The target was a DUF1566 domain-containing protein from Xanthomonas theicola: MNPQKILLNVERLTINITQPPRGAELSAVLSSVAEGVQVPSEYRDLGGGDRIPQAQALREVAELGTGWRLETPHELFGLVDYGHKNKHGAYTRDESLKEGPYWTSQETPWFEGGRVVVGFYGGYVYDHDADGRAFARAVRVVGQ

The starting design was an 80-residue minibinder: SEAEEKIAELEDLVSDMKEIVESGGDDFFDNLELVQKFRRKMKELRELFLELRDEVLTPEQRAKVGNLFFEMLDFLIANQ

Co-folded model of the target and the binder:
């Protein structure tokens, strides 16, 4: 493996998560997920509700404008409920989430072009490559 | 127990990868041998996560695998 390629991959992988949310914000997110209470937020399904490539999901989020983003892996994984299937067959209490993988905001640090997904058909977290397809939804936290 | 053995391998692999990075300290990225060793371990890590994704796991096992995924993810991001 080329050392310069390793260094570039590592540097790129820190861009969006080098600073975790501040303690109060992180604590509120973790508490609401653990208790099943969601942080007040707005959501938009992307790709018309179909599975879409990563590039399309990122483009559509950018088109929504300020404050909109993909959910983090922690946010989506925190919605997994192994004891509850929603109306779509997804392991979650969130009735809007579908039975399949969802794109997250986090690029895969060990694979160039990959991105972390959360799969609600079984409550798994893994990565998709750049050519993979997944559902996507954007979020905007109310009052932020 | 085949799933439990793979989860134990995953724990060891995460620990091994952390040790490789830490052993190089500030010089990790200049040490071709350590970088190459880390790259090989990264391939093993990804393959093992994919194998466990396809296993029939209990909810407890799935949670543990997910927590290990996040542990490695957070470590790699923090060690730029």
């Amino acid at each position: 493996m080329n050392p310069q390629k390793i260094l570039l991959n590592v540097e790129r992988l820190t861009i969006n998560i080098t600073q975790p949310p501040r303690g109060a914000e992180l604590s509120a997110v973790l508490s609401s997920v653990a208790e099943g209470v969601q942080v007040p937020s707005e959501y938009r399904d992307l790709g018309g509700g179909d599975r879409i490539p990563q590039a399309q999901a990122l483009r559509e989020v950018a088109e929504l404008g300020t404050g909109w983003r993909l959910e983090t892996p922690h946010e989506l994984f925190g919605l997994v409920d192994y004891g509850h299937k929603n109306k779509h067959g997804a392991y979650t209490r969130d009735e809007s989430l579908k039975e399949g993988p969802y794109w997250t905001s986090q690029e895969t640090p060990w694979f160039e072009g990959g991105r972390v997904v959360v799969g609600f058909y079984g409550g798994y977290v893994y990565d998709h490559d750049a050519d993979g397809r997944a559902f996507a939804r954007a979020v905007r936290v109310v009052g932020q | 127990s085949e799933a439990e053995e793979k989860i134990a391998e995953l724990e060891d692999l995460v620990s091994d990868m952390k040790e490789i990075v830490e052993s190089g300290g500030d010089d990790f990225f200049d040490n071709l041998e350590l970088v190459q060793k880390f790259r090989r371990k990264m391939k093993e890590l990804r393959e093992l996560f994919l194998e466990l994704r396809d296993e029939v796991l209990t909810p407890e096992q799935r949670a543990k695998v997910g927590n290990l995924f996040f542990e490695m993810l957070d470590f790699l991001i923090a060690n730029q």

The site combined a helical patch (P73, H74, F77), strands carrying V116 and Y124 through D127, and loops carrying Y82, Q106, P109 and W110. The binder faced it mainly with its third helix, helped by the second. Every structure and outcome you'll meet here is a model's prediction, untested by experiment. Each mutant was built on the best design so far, the incumbent, and compared with it.

## Mutant 1: position 69

We began with F to V at position 69, in the binder's third helix, where the ring lay against target W110, V116, V125 and Y126. The modeled complex suggested that this mutation loosened binding. No reliable pose emerged, but valine was probably too short to fill the ring's place.

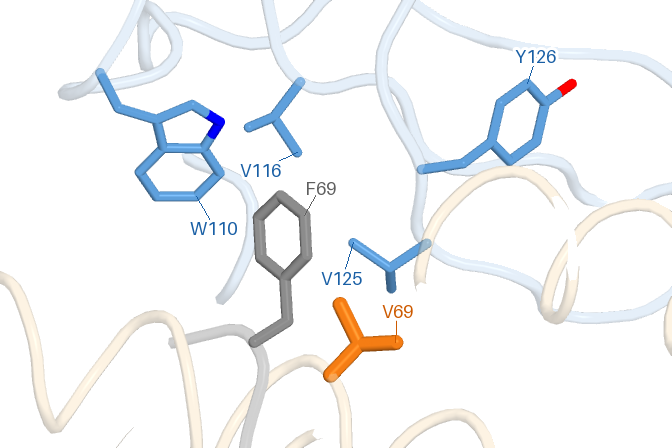
F to V at position 69 near target W110, V116, V125 and Y126, with the old side chain gray, the new one orange and target residues blue. Here and below, any dashes link polar atoms that lie close in one sampled model; a bond that most other predictions lack is treated as absent in the text.

## Mutant 2: position 73

One turn along came L to H at position 73, where leucine touched target Q106 and P109. In a word, the prediction was worse. The model couldn't place this binder with confidence, so I can only infer that a polar ring was a poor substitute for a greasy chain.

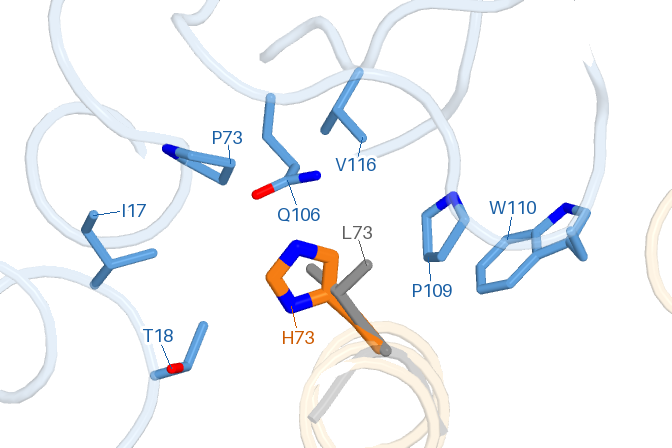
L to H at position 73, with target residues including Q106, P109 and W110.

## Mutant 3: positions 35, 69 and 70

This mutant combined V to A at position 35, F to L at position 69 and F to L at position 70. Binder V35, in the second helix, had no steady contact; F69 sat by target W110, and F70 met target P73, H74, F77 and V125.

Afterward, the binder was predicted to hold on about as tightly as the incumbent. The pose shifted, leaving binder L69 against only target W110 and V125, while L70 lost V125. New hydrogen bonds, from binder A63's backbone to target Y82 and binder D74 to target H74, may have compensated.

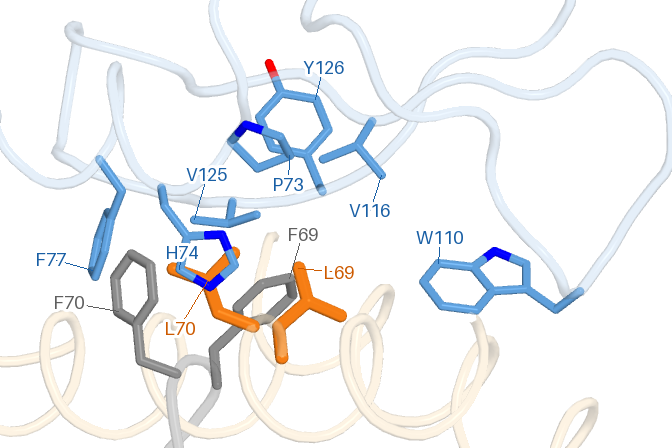
F to L at positions 69 and 70, with target residues including H74, F77, W110 and V125.

## Mutant 4: position 80

Next was Q to I at position 80, the binder's last residue, which had no lasting contact with the target. Introducing it decreased the predicted affinity. The pose became uncertain, and the contacts offered no explanation. The starting design remained the incumbent.

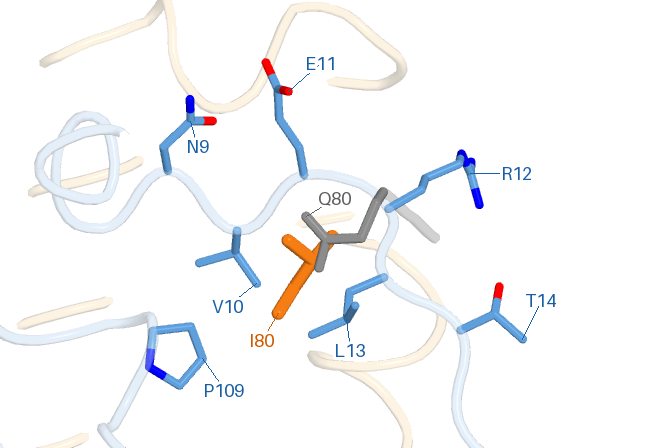
Q to I at position 80, with target N9 through T14 and P109.

## Mutant 5: positions 42, 66 and 69

Here we had M to Q at position 42, G to A at position 66 and F to Y at position 69. Binder M42, in the second helix, touched target W110; G66 only grazed target F77; and F69 lay among W110 and the strands.

With these mutations, the binder was expected to bind far more tightly, and it became the incumbent. In a shifted pose, binder Y69 kept the ring's contacts and added a hydrogen bond to target D127. Binder A66 rested on target F77, and Q42 stayed against W110. The new hydroxyl and methyl both plausibly helped, as might alanine's preference for helices, but no mutation was isolated.

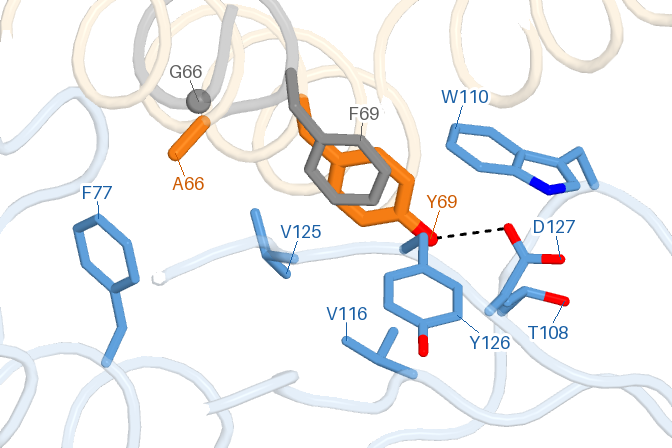
F to Y at position 69 and G to A at position 66, with target residues including F77, W110 and D127.

## Mutant 6: position 50

Then came L to E at position 50, a second-helix residue with no steady partner on the target. Bearing this substitution, the binder had essentially unchanged predicted strength, so the incumbent stayed. The pose moved and binder L73 reached target W110, but the glutamate found no partner, which probably explained why its charge mattered little.

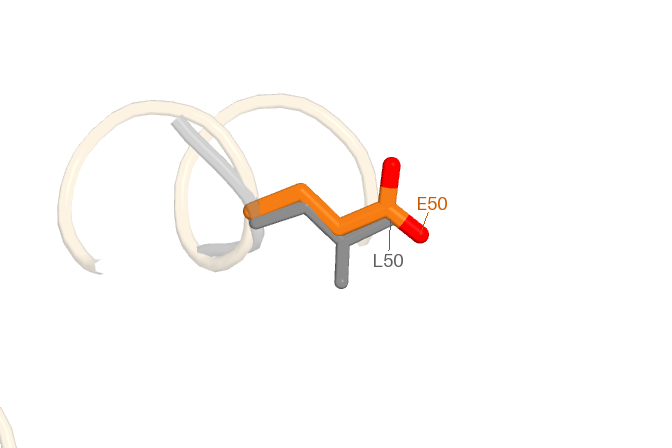
L to E at position 50, with no target residue close enough to draw.

## Mutant 7: position 70

We returned to F to L at position 70, this time alone. The ring had been touching target P73, H74, F77 and V125. The modeled complex suggested tighter binding, and this mutant became the incumbent.

Leucine kept all those partners. Meanwhile binder L45 and R46 reached target W110, and binder A66 reached V125. Perhaps the smaller hydrophobic side chain let its neighbors settle closer.

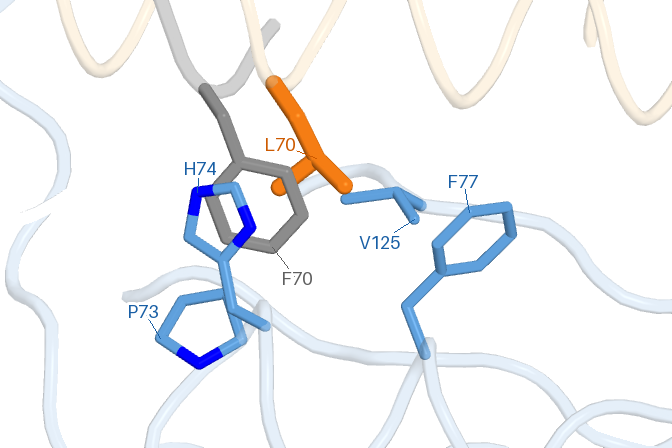
F to L at position 70, with target P73, H74, F77 and V125.

## Mutant 8: positions 55, 70 and 73

This mutant carried E to K at position 55, L to V at position 70 and L to M at position 73. Binder E55, in a loop, brushed target Y124; L70 occupied the helical patch; and L73 now touched target P73, Q106, P109 and V116.

My one-word summary of the prediction would be neutral, and the incumbent stood. Binder K55 still only brushed Y124, V70 lost target P73 and H74, and M73 lost V116. Binder M72 gained target W110, though R46 left it and P59 and R62 left Y82. Staying hydrophobic at 70 and 73 may have made the exchange tolerable.

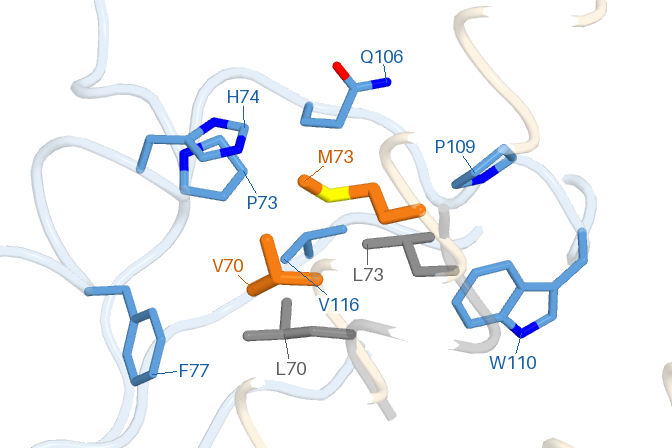
L to M at position 73 and L to V at position 70, with target residues including P73, F77 and P109.

## Mutant 9: position 57

Next came L to I at position 57, in the loop before the binder's third helix, without steady target contact. After this mutation, the binder was computed to hold on more tightly, and it took over as incumbent.

Isoleucine had no steady contact either. Binder Q42 gained a backbone hydrogen bond with target W110, while A66 lost V125. Any benefit was presumably indirect, and the contacts didn't settle its cause.

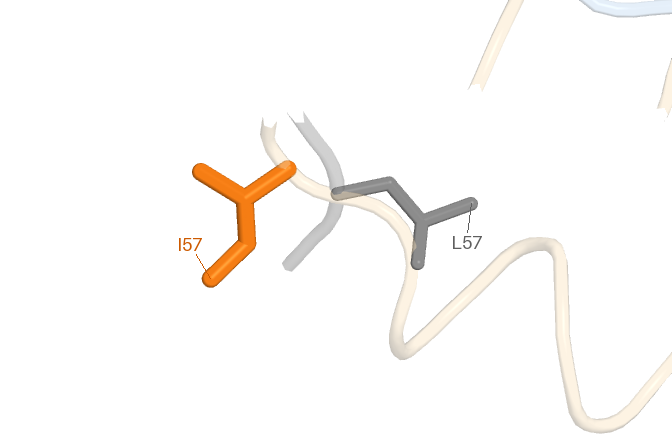
L to I at position 57, with no target residue close enough to draw.

## Mutant 10: position 76

Late in the third helix came L to W at position 76, where leucine lay against target P109 and W110. Introducing it sharply decreased the predicted affinity.

Tryptophan kept only P109. Binder Q42 lost its hydrogen bond with W110 and L70 lost target P73, although A66 regained V125. The large ring probably couldn't fit where leucine had.

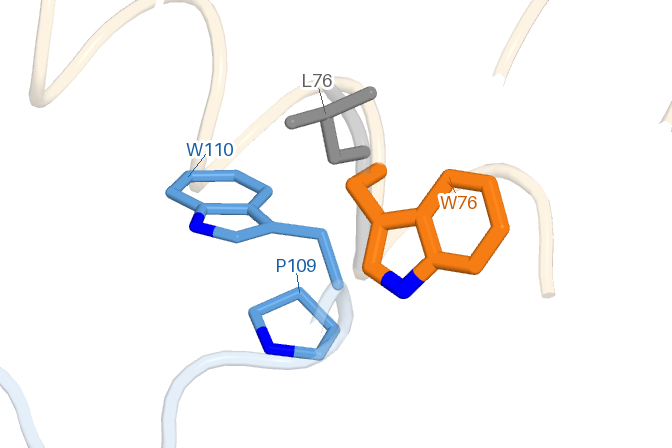
L to W at position 76, with target P109 and W110.

## Mutant 11: position 46

In the second helix we had R to Q at position 46. The arginine touched target W110 and F111 and formed a salt bridge with D127. Following this mutation, the binder was expected to bind far less tightly.

Glutamine kept the aromatic neighbors, but the salt bridge vanished. The pose shifted, and binder Q42 lost its hydrogen bonds with target P109 and W110. I'd infer that arginine's charge and reach had helped anchor this helix.

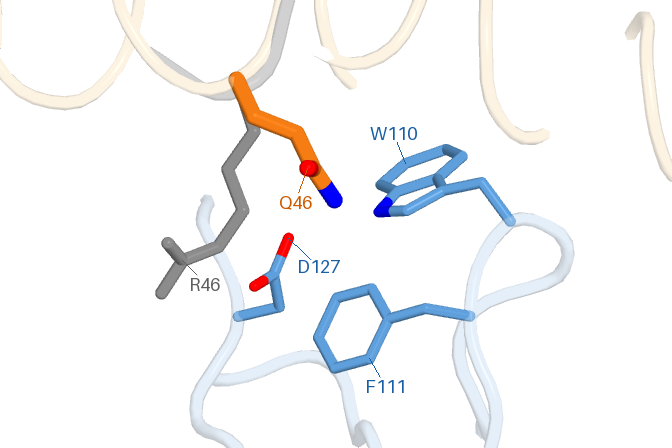
R to Q at position 46, with the old binder laid onto the new pose, near target W110, F111 and D127.

## Mutant 12: positions 16, 56 and 65

This mutant brought D to E at position 16, V to A at position 56 and V to I at position 65. Binder V56, in the loop, skimmed target Y124; the helical D16 and V65 had no steady contacts.

Bearing these substitutions, the binder bound with about the same modeled strength, and the incumbent stayed. The contacts were unchanged, as you might expect of mild swaps away from the interface's center.

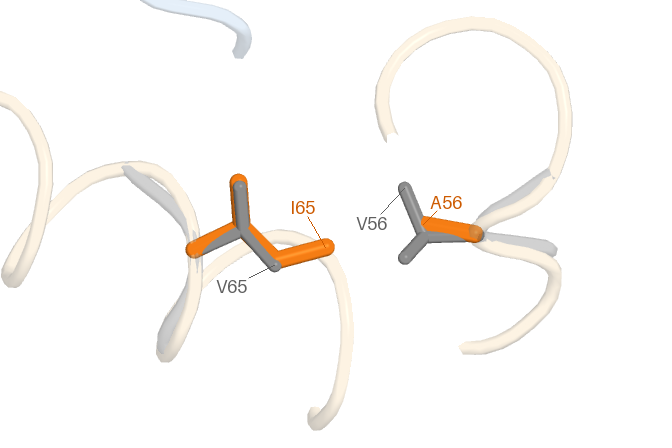
V to A at position 56 and V to I at position 65, with the old binder laid onto the new pose and no target residue close enough to draw.

## Mutant 13: positions 3, 31 and 56

Here V to A at position 56 joined A to V at position 3 and N to L at position 31. Binder A3 and N31, in the first and second helices, had no steady contacts, and V56 skimmed target Y124. The modeled complex suggested that the combination tightened binding, making it the incumbent.

None of the new side chains steadily touched the target, but the pose shifted. Binder V35 reached target W110, and R39 reached F111 and D127. Binder L45 left W110, and Q42 lost its hydrogen bonds with P109 and W110. Reseating the second helix may have helped, though I couldn't credit any one mutation.

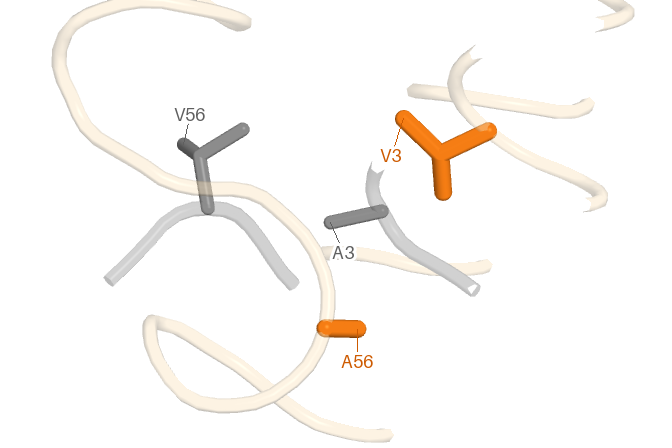
V to A at position 56 and A to V at position 3, with the old binder laid onto the new pose and no target residue close enough to draw.

## Mutant 14: positions 63, 69 and 73

Next were A to L at position 63, Y to I at position 69 and L to T at position 73. Binder A63 touched target Y82; Y69 lay among W110 and the strands, hydrogen-bonded to D127; and L73 met Q106, P109, W110 and V116.

The predicted verdict was worse, by a wide margin. Binder L63 added target F77, but I69 kept only V125, and T73 lost W110 and V116. Shrinking both side chains probably hollowed out the interface, though the blame couldn't be divided.

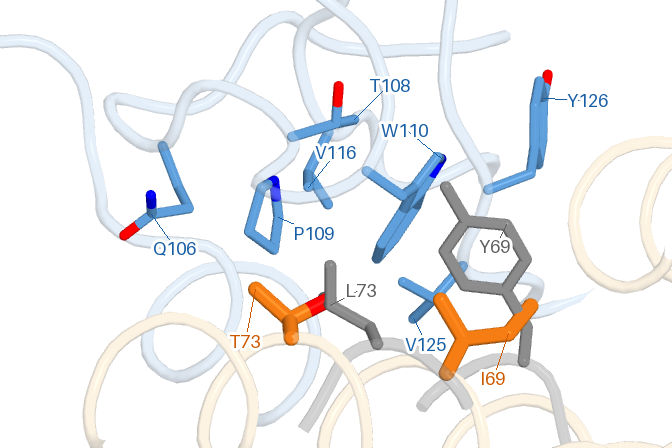
Y to I at position 69 and L to T at position 73, with target residues including P109, W110, V116 and V125.

## Mutant 15: position 73

Then came L to P at position 73, replacing the leucine against target Q106, P109, W110 and V116. Afterward, the binder was predicted to hold on far more loosely.

Proline made no steady contact, and neighboring binder D74 lost its hydrogen bond to target H74. Lacking a backbone NH, proline likely disturbed the helix as well as removing leucine's hydrophobic reach.

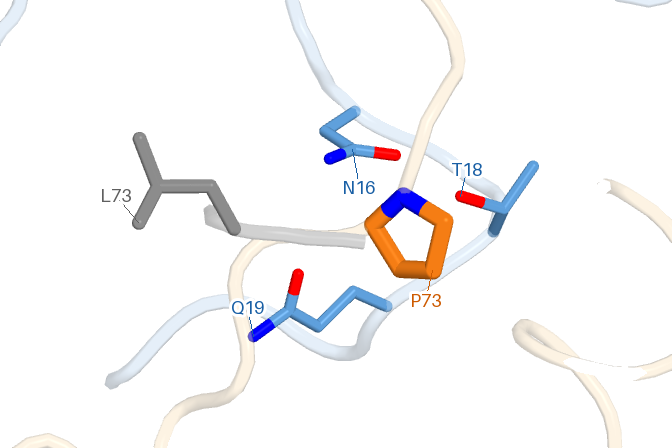
L to P at position 73, with the old binder laid onto the new pose, near target N16, T18 and Q19.

## Mutant 16: positions 46, 54 and 57

This mutant combined R to D at position 46, D to N at position 54 and I to V at position 57. Binder R46 now hydrogen-bonded to target Y121 and lay along Y124 and Y126. In the binder's loop, D54 hydrogen-bonded to target Y91 and I57 grazed Y124.

Introducing these mutations decreased the predicted affinity. Binder D46 kept only Y124, and N54 and V57 had no steady partners. Binder R39 also lost target D127, and F49 lost Y121 and G122. Losing arginine's reach and charge plausibly hurt again, but the loop mutations may have contributed.

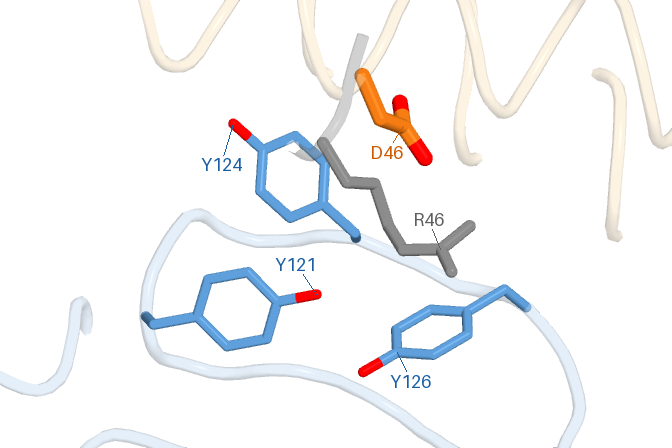
R to D at position 46, with target Y121, Y124 and Y126.

## What the predictions favored

The best design overall was mutant 13, which carried forward the mutations of mutants 5, 7 and 9: SEVEEKIAELEDLVSDMKEIVESGGDDFFDLLELVQKFRRKQKELRELFLELRDEAITPEQRAKVANLYLEMLDFLIANQ

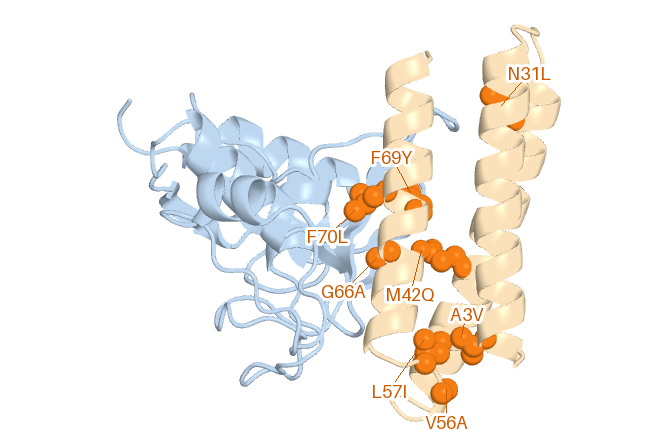
The whole final complex, with the target pale blue, the binder pale orange and side chains differing from the start as orange spheres.

Its modeled interface was confident, and its predicted binding far better than the start's.

So what did this target want? The predictions favored a hydrophobic face on the binder's third helix. Position 69 did best with tyrosine, lying against target W110 and the strands while hydrogen-bonding to D127. Leucine suited 70, against H74, F77 and V125, as well as 73 and 76, by the W110 loop. Alanine at 66, touching F77, belonged to the largest predicted gain, as did glutamine at 42.

On the second helix, the predictions favored arginine at 46, which paired first with target D127 and later with Y121. In the final model, binder R39 made the D127 salt bridge and F49 met Y121 and Y124, though neither position was varied.

The designs predicted to bind less well had valine or isoleucine at 69; histidine, threonine or proline at 73; tryptophan at 76; glutamine or aspartate at 46; or isoleucine at 80. Some of those appeared only in combination, but I'd avoid them. And I'd keep isoleucine at 57, which improved predicted binding without any steady contact of its own.